# Fitting a nanobody to a bacterial lipoprotein carrier

How do you cover a surface that is oily in one place and acidic in the next? Burying hydrophobic side chains is usually rewarding, but burying a polar group without a partner has a price. The outer-membrane lipoprotein carrier protein from Ferrimonas poses this problem, with leucines and aromatic rings set among glutamines and carboxylates.

The target sequence: MNKPFYAAALMGLAAMPLTANEADALQQRLAALSQFSAEFEQQAFDFDGQLVQESQGLIALQAPLRFAWEQSEPEPLTLVSDGEAVWYFDPFVEQVTVTPVEQALAQTPLALISSQDSALWAQWQVSKVDGCYQLVQKEQPEITMGICFSGEAIESLTLTDAQGTKTVMSLKAFSDQPVAAERFVFEPADGVFIDDQR

The starting nanobody: QVQLVESGGGLVQAGGSLRLSCAASGFTYPVWRMEWYRQAPGKEREGVAAIRSSGHGTRYADSVKGRFTISRDNAKNTVYLQMNSLKPEDTAVYYCNVRTMANIFSRANYWGQGTQVTVSA

The two are predicted to dock like this:
């Protein structure tokens, strides 16, 4: 008498956590923004909280890997990606620096915004906090990014680098209207010194 | 910690010369541009000279062109300002400024504490 009672534990219908891949969700959301333009304001703070960079200007982006970044304050500076290289033009000293686009975008939010490359996206752990996406670099987790939206528009981009410097780029006057292709072509004028680092 | 240490300021007679130095250290981003600024009493800070890290791009304020020369020593990460034919109106605190950039999200701008230059008539 007394067989062991097999109690089938009815695990109650616990609400299973949503298994959504936040990296896929963010990537799909950014893919819907194949091109845009905006006004930017940028600030950077070192690990002690000191302001070490402040600027404003215009940004335009056209996937894949094309962007134009035109600083007006505190002084003119132009960065243009043609999809192959990034051209850094400093008119104050009449010099251009040229870097491969992958190297120039590495560890920046612009790389993720401008590319659907699966190897690139696989480098980041993505979560969502209070309507913003947080990204942590898998092999260098001290490097983090933030992407916040207001409706369909990108509201801000954040980078925390390996040294603890935090850069915030706020976007205003966001537009997803077509951007003319000539925005992403840079032609150095005669007499401009070219520091080619390709 | 980033350190910018200016030296070489002082009191000099009009027509004399001084050489300012700014030794820079502790950056994590590549140096993009090094500059000298000055601020006279009661005036706004103004740019004096700038040099790109490559050494090829230089710029001078009109008021100092031909009298001042900016240069750098890459091995020492030091920028210099050679000031010749000094005038009383060159009297100011001179500031070193260093700009660093790896990319548009990795940029920083640092100021030294300044060195006094006084040019007597």
């Amino acid at each position: 008498m007394n067989k062991p009672f097999y109690a089938a534990a009815l695990m109650g219908l616990a609400a299973m956590p949503l298994t959504a891949n936040e990296a896929d969700a963010l990537q799909q959301r950014l893919a819907a923004l194949s091109q845009f333009s905006a006004e930017f304001e940028q600030q950077a703070f070192d690990f002690d909280g000191q302001l070490v960079q402040e600027s404003q200007g215009l940004i335009a982006l056209q996937a894949p890997l094309r962007f134009a970044w035109e600083q007006s304050e505190p002084e003119p500076l132009t960065l243009v990606s043609d999809g192959e290289a990034v051209w850094y033009f400093d008119p104050f000293v009449e010099q251009v620096t040229v870097t491969p686009v992958e190297q120039a975008l590495a560890q920046t939010p612009l790389a993720l915004i401008s590319s659907q490359d699966s190897a690139l996206w696989a480098q980041w752990q993505v979560s969502k906090v209070d309507g913003c996406y947080q990204l942590v670099q898998k092999e260098q987790p001290e490097i983090t990014m933030g992407i916040c939206f207001s409706g369909e528009a990108i509201e801000s981009l954040t980078l925390t680098d390996a040294q603890g410097t935090k850069t915030v780029m706020s976007l205003k006057a966001f537009s997803d209207q077509p951007v003319a292709a000539e925005r992403f072509v840079f032609e150095p004028a005669d007499g401009v010194f070219i520091d080619d680092q390709r | 910690q980033v350190q910018l240490v200016e030296s070489g300021g002082g009191l000099v007679q009009a027509g004399g010369s001084l050489r300012l130095s700014c030794a820079a250290s502790g950056f994590t981003y590549p140096v993009w541009r090094m500059e000298w600024y000055r601020q006279a009493p009661g005036k706004e800070r103004e740019g004096v000279a700038a040099i790109r890290s490559s050494g090829h791009g230089t710029r001078y304020a009109d008021s100092v062109k031909g009298r001042f020369t900016i240069s750098r020593d890459n091995a020492k990460n030091t920028v210099y300002l050679q000031m010749n034919s000094l005038k009383p109106e060159d009297t100011a605190v001179y500031y070193c400024n260093v700009r660093t950039m790896a990319n548009i999200f990795s940029r920083a701008n640092y100021w030294g504490q300044g060195t006094q230059v006084t040019v007597s008539a």

Every structure and binding outcome here is a computed prediction, not a measurement. Numbering runs sequentially along each chain, without an antibody scheme. Substitutions are always in the nanobody, and each mutant is compared with the parent sequence, the best design so far.

## p.Met101Ile

Met101, in CDR3, rests against the target's Leu77 and Tyr88. The predicted interaction is essentially unaffected by isoleucine, so the parent stays. The branched side chain keeps Tyr88 but loses Leu77, suggesting some latitude in how this patch is covered.

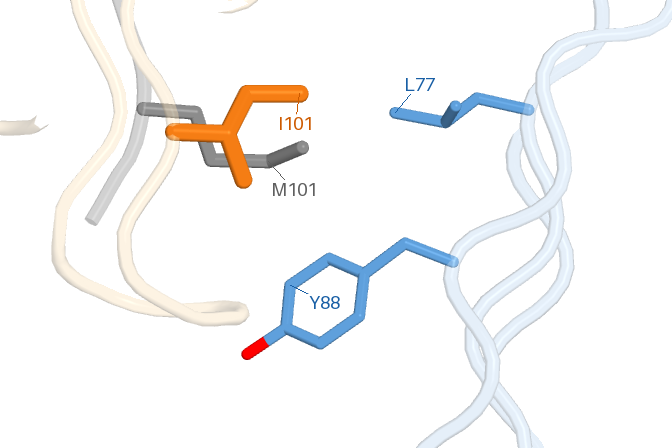
p.Met101Ile beside target Leu77 and Tyr88, with the old side chain gray, the new one orange and target residues blue. Dashes in these pictures mark polar contacts in a single prediction; some don't hold up in repeat predictions, and the text doesn't count them.

## p.Arg52Leu + p.Ser54Tyr + p.Ser106Gly

In CDR2, Arg52 touches target Val93 and Gln95 and hydrogen-bonds to Thr97, while Ser54 bonds to Gln95. Ser106 grazes target Leu159. Together, the substitutions seem to strongly disfavor complex formation. No reliable binding arrangement emerges, so the contacts cannot single out a cause.

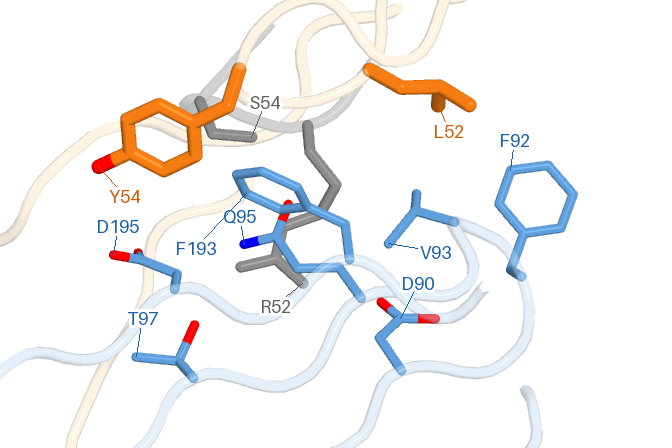
p.Arg52Leu and p.Ser54Tyr near target Val93, Gln95 and Thr97.

## p.Ser106Asn + p.Arg107Pro

Ser106 has only its light touch on target Leu159, but Arg107 hydrogen-bonds to target Gln42 and Gln71 and lies against Gln53 and Trp69. This mutant should bind far less avidly than the parent. The model cannot place it with confidence. Proline is a plausible culprit, since it removes arginine's hydrogen-bond donors and constrains the backbone.

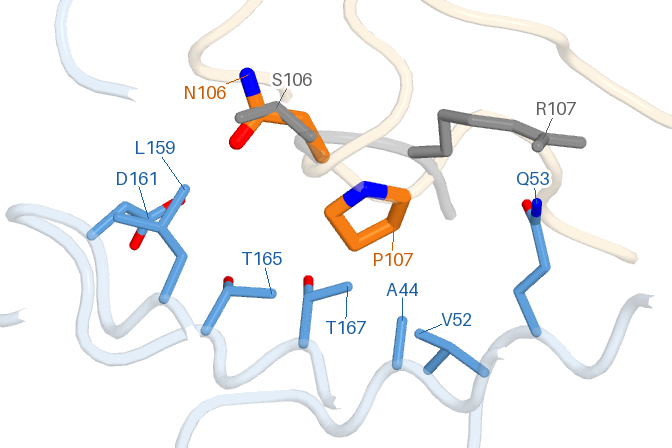
p.Ser106Asn and p.Arg107Pro with target Gln53, Leu159 and Asp161.

## p.Phe105Ser + p.Asn109Lys

Phe105 sits in a largely hydrophobic target pocket that includes Pro109, Leu110, Leu157, Leu159 and Met169. Asn109 pairs its backbone with that of target Val52. The modelled interaction suffers badly, and again the docking is uncertain. Serine probably cannot fill the pocket, though lysine may contribute.

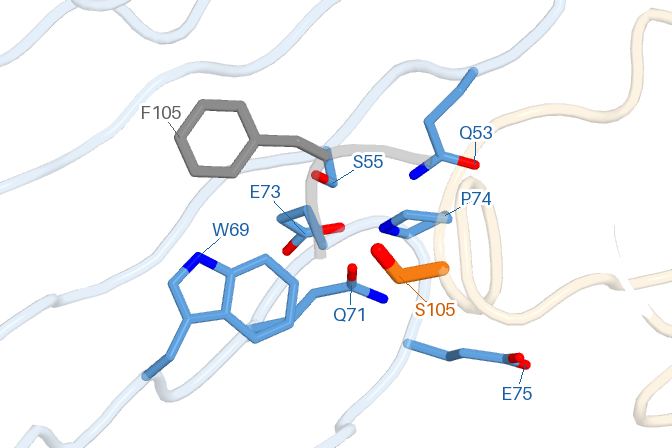
p.Phe105Ser, laid onto the parent's pose, with target Gln53, Trp69 and Gln71.

## p.Asn109Phe

Asn109 reaches target Val52 through a backbone hydrogen bond. Phenylalanine seems to leave complex formation about unchanged, and is not kept. The bond survives, as expected of a main-chain contact. The ring adds contact with target Gln53, perhaps offset by small packing losses at the nanobody's Met101 and Phe105.

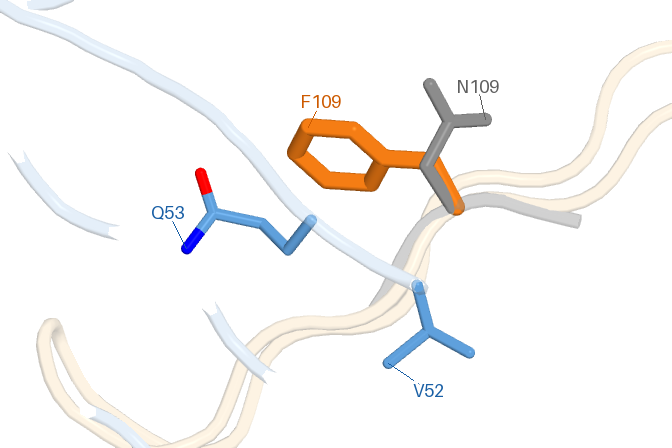
p.Asn109Phe beside target Val52 and Gln53.

## p.Arg52Ala

Arg52 stretches across target Val93 and Gln95 to hydrogen-bond with Thr97. The alanine mutant should bind more avidly, and it becomes the parent. It loses the bond but still touches Val93 and Gln95, while the nanobody's Ile104 gains contact with target Phe67. Accommodating a long, charged side chain here may cost more than its hydrogen bond repays.

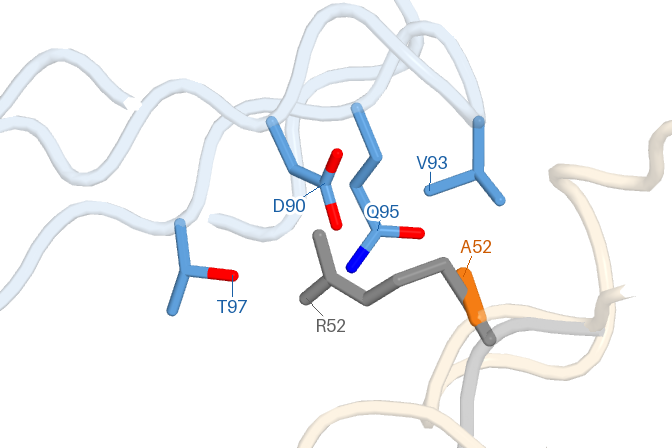
p.Arg52Ala with target Val93, Gln95 and Thr97.

## p.Tyr29Asn + p.Ala108Tyr

Tyr29, in CDR1, hydrogen-bonds to target Asp161 and touches Gln163, while Ala108 contacts target Val52. The predicted interaction benefits, and both substitutions are carried forward. Asn29 only brushes Gln163, but Tyr108 bonds to Asp161 and Thr165 and leans on Gln163. In effect, the tyrosine serving Asp161 moves from CDR1 to CDR3. That handover may explain the gain, despite the loss of the backbone bond to Val52.

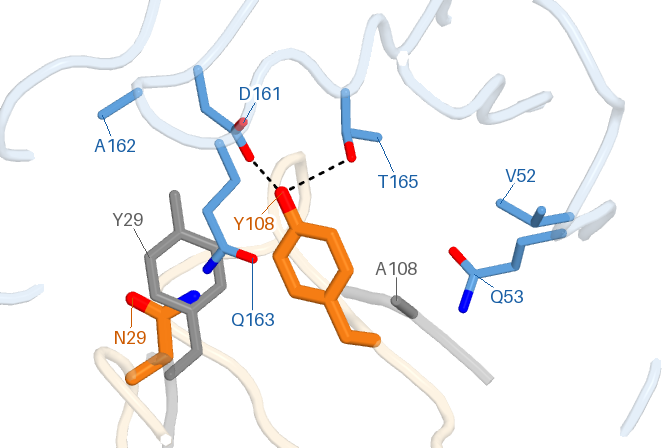
p.Tyr29Asn and p.Ala108Tyr around target Asp161, Gln163 and Thr165.

## p.Ser54Thr + p.Ile104Val + p.Phe105Ile

Ser54 bonds to target Gln95, Ile104 nestles among target Trp69, Leu79, Leu110 and Met169, and Phe105 occupies its pocket. This trio seems to leave complex formation much as it was, so the parent stays. Thr54 preserves the bond, Val104 shifts toward target Phe67 and Ala104, and Ile105 retains much of the pocket. Conserving each residue's chemistry probably makes the changes tolerable.

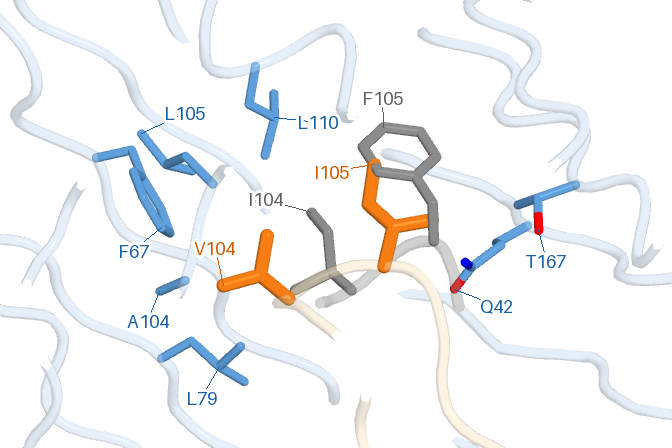
p.Ile104Val and p.Phe105Ile among target Phe67, Leu79 and Leu110.

## p.Ser53Thr + p.Ala102Glu

Both residues are peripheral: Ser53 skims target Gln95 and Asp195, and Ala102 skims target Tyr88 and Ala104. The mutant should bind less avidly than the parent. Neither replacement finds a firm partner, and the nanobody's Ile104 loses its backbone bond to target Gln42. An unpaired charge near hydrophobic surface could be responsible, but the contacts leave this open.

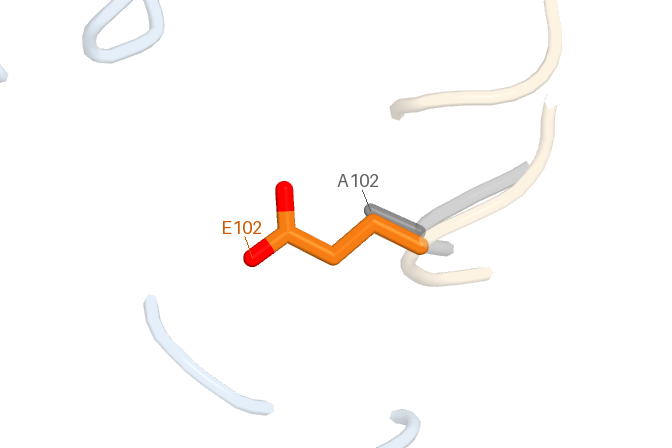
p.Ala102Glu, with no target residue close enough to draw.

## p.Thr100Ile + p.Met101Ile + p.Ser106Met

Thr100 has no stable target contact, Met101 now touches target Leu79 and Tyr88, and Ser106 hydrogen-bonds to target Asp161. The computed interaction benefits, making this the new parent. Ile100 remains out of contact, Ile101 meets Leu77 and Tyr88, and Met106 lies across target Leu159 and Asp161. In CDR1, Pro30 gains target Gln197, and Val31 gains Tyr88 and Thr97. Added hydrophobic coverage may be the reason. Since p.Met101Ile alone was neutral in an earlier parent, the other substitutions or the combination probably matter.

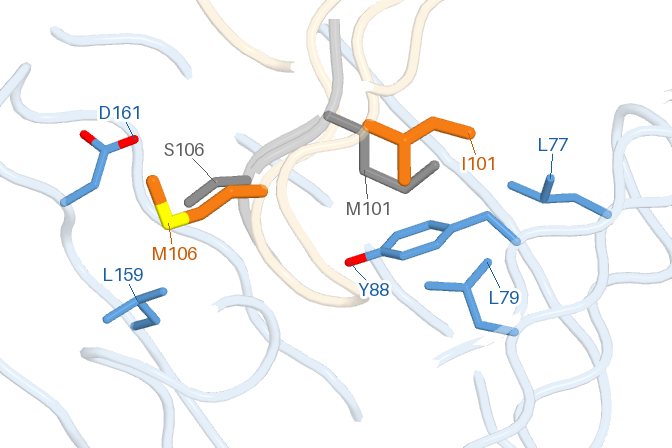
p.Met101Ile and p.Ser106Met with target Leu77, Tyr88, Leu159 and Asp161.

## p.Ile101Arg + p.Met106Tyr

Ile101 covers target Leu77 and Tyr88, and Met106 covers target Leu159 and Asp161. These substitutions seem to disfavor complex formation sharply. The nanobody shifts, Arg101 keeps only Tyr88, and Tyr106 ends up by target Ala44, Val52, Gln53 and Thr165. A charge on a greasy patch and a rigid ring replacing a flexible chain could each upset the fit.

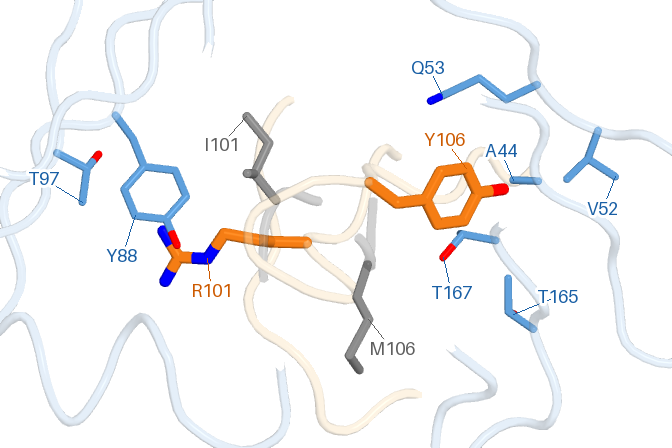
p.Ile101Arg and p.Met106Tyr with target Val52, Gln53, Tyr88 and Thr165.

## p.Ala52Tyr + p.Arg107Tyr

Ala52 touches target Val93 and Gln95. Arg107 now hydrogen-bonds to target Gln42, Ser55 and Gln71, alongside Gln53 and Trp69. This mutant should bind much less avidly. Tyr52 adds contact with target Asp90, but Tyr107 retains only Gln53. Losing arginine's polar network is a likely cost, and renewed bulk at position 52 may be another.

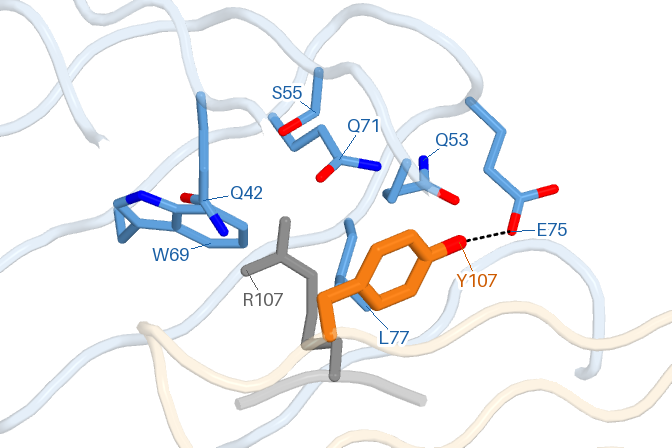
p.Arg107Tyr with target Gln42, Gln53, Ser55, Trp69 and Gln71.

## p.Pro30Arg + p.Ile104Pro + p.Tyr108Ala

Pro30 touches target Gln197, Ile104 lies in the hydrophobic patch by target Trp69, and Tyr108 bonds to target Asp161. The predicted interaction suffers severely. Arg30 and Ala108 make no lasting contacts, while Pro104 keeps most of its neighbors but loses target Met169. The losses probably accumulate, and with Tyr29 already gone, no tyrosine remains to serve Asp161.

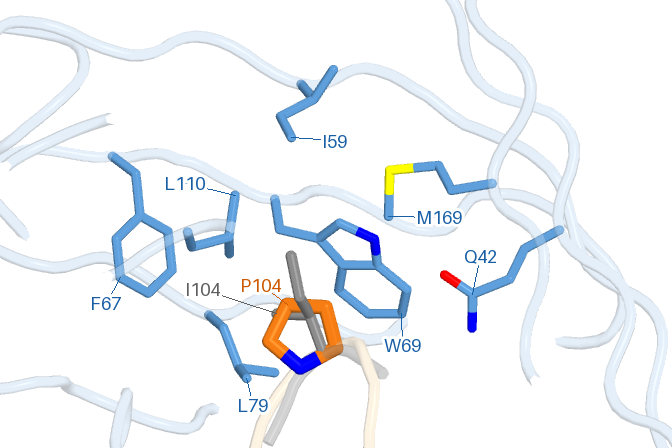
p.Ile104Pro among target Trp69, Leu79, Leu110 and Met169.

## p.Ser54Tyr + p.Asn103Asp + p.Met106Leu

Ser54 bonds to target Gln95 beside Phe193 and Asp195, Asn103 touches target Thr108, and Met106 spans target Leu159 and Asp161. The combination seems to weigh heavily against complex formation. Leu106 keeps methionine's partners, but Tyr54 gives up Gln95 and Phe193, and Asp103 makes only glancing contacts. The oversized ring and the unpaired carboxylate are the likelier causes.

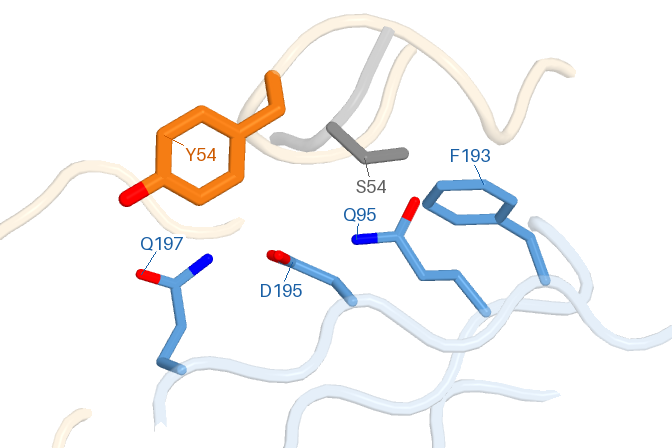
p.Ser54Tyr near target Gln95, Phe193, Asp195 and Gln197.

## p.Arg107Thr

Arg107 reaches along target Gln53 and Trp69 and bonds to Gln42, Ser55 and Gln71. The threonine mutant should bind less avidly than the parent. Only the Gln53 contact remains, and the nanobody's Ile104 loses its backbone bond to Gln42. This single substitution suggests that arginine's reach and hydrogen-bond donors matter, consistent with the proline and tyrosine mutants.

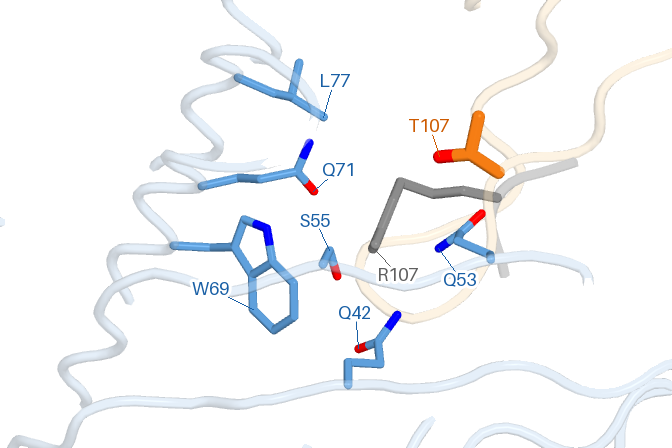
p.Arg107Thr with target Gln42, Ser55, Trp69 and Gln71.

## p.Ile104Val + p.Phe105Gly

These neighbors share the target's hydrophobic surface, Ile104 toward Trp69 and Leu79, and Phe105 toward Leu157 and Leu159. The modelled interaction suffers greatly. The nanobody moves, Val104 settles against target Trp69, Thr108 and Leu110, and Gly105 hardly contacts anything. Valine was tolerated earlier alongside Ile105, so the emptied pocket is the probable cause.

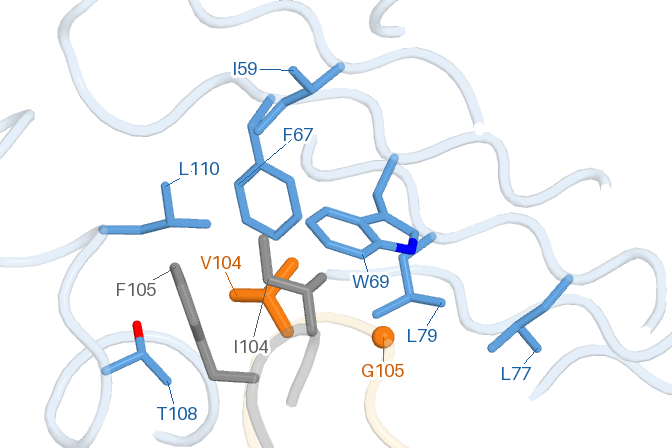
p.Ile104Val and p.Phe105Gly with target Trp69, Leu79 and Leu110.

## p.Pro30Ile + p.Arg99Pro

Pro30 rests on target Gln197, and Arg99 is only loosely in touch with target Glu75. The pair seems to strongly disfavor complex formation. Ile30 moves to target Thr99, Pro99 makes no steady contact, and the nanobody's Ile104 loses target Gln42 and Trp69. Proline at the base of CDR3 may distort the loop, though removing the CDR1 proline could also matter.

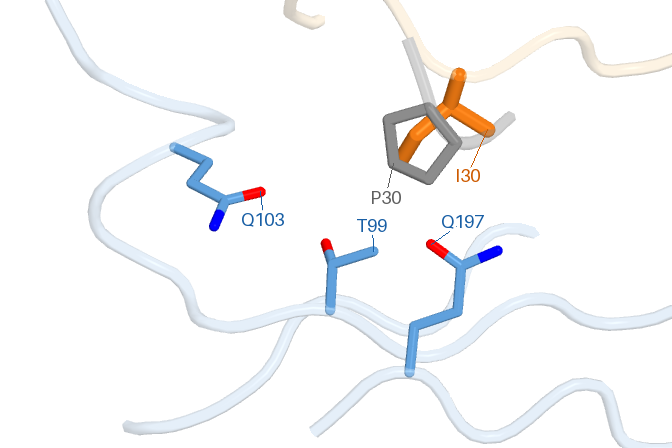
p.Pro30Ile near target Thr99 and Gln197.

## The best design and what this target wants

The best design carries p.Tyr29Asn + p.Arg52Ala + p.Thr100Ile + p.Met101Ile + p.Ser106Met + p.Ala108Tyr. It is predicted to bind far better than the starting nanobody, with a confidently modelled interface.

Its sequence: QVQLVESGGGLVQAGGSLRLSCAASGFTNPVWRMEWYRQAPGKEREGVAAIASSGHGTRYADSVKGRFTISRDNAKNTVYLQMNSLKPEDTAVYYCNVRIIANIFMRYNYWGQGTQVTVSA

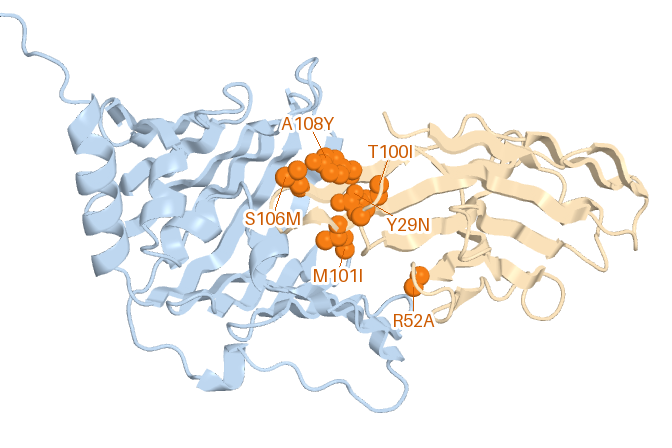
The final complex, with the target pale blue, the nanobody pale orange and side chains that differ from the start as orange spheres.

The predictions favor a hydrophobic CDR3 anchor: isoleucine or methionine at nanobody position 101, with Ile104 and Phe105, although valine and isoleucine are tolerated there in combination. Met106 and Tyr108 extend this anchor toward target Leu159 and Asp161, each having arrived in an improving group of substitutions. Arg107 supplies the long hydrogen-bond donor that suits target Gln42, Ser55 and Gln71.

In CDR2, the models prefer alanine at 52 and accept a small hydroxyl-bearing residue at 54, facing target Gln95. The nanobody's Arg33 forms salt bridges with target Glu75 and Asp90, and its Arg59 bonds to the backbone of target Phe92, though neither was varied.

The clearest thing to avoid is giving up Arg107. Mutants with several substitutions also caution against tiny residues at 105, bulk at 52 or 54, new charges at 101 to 103, and proline in CDR3.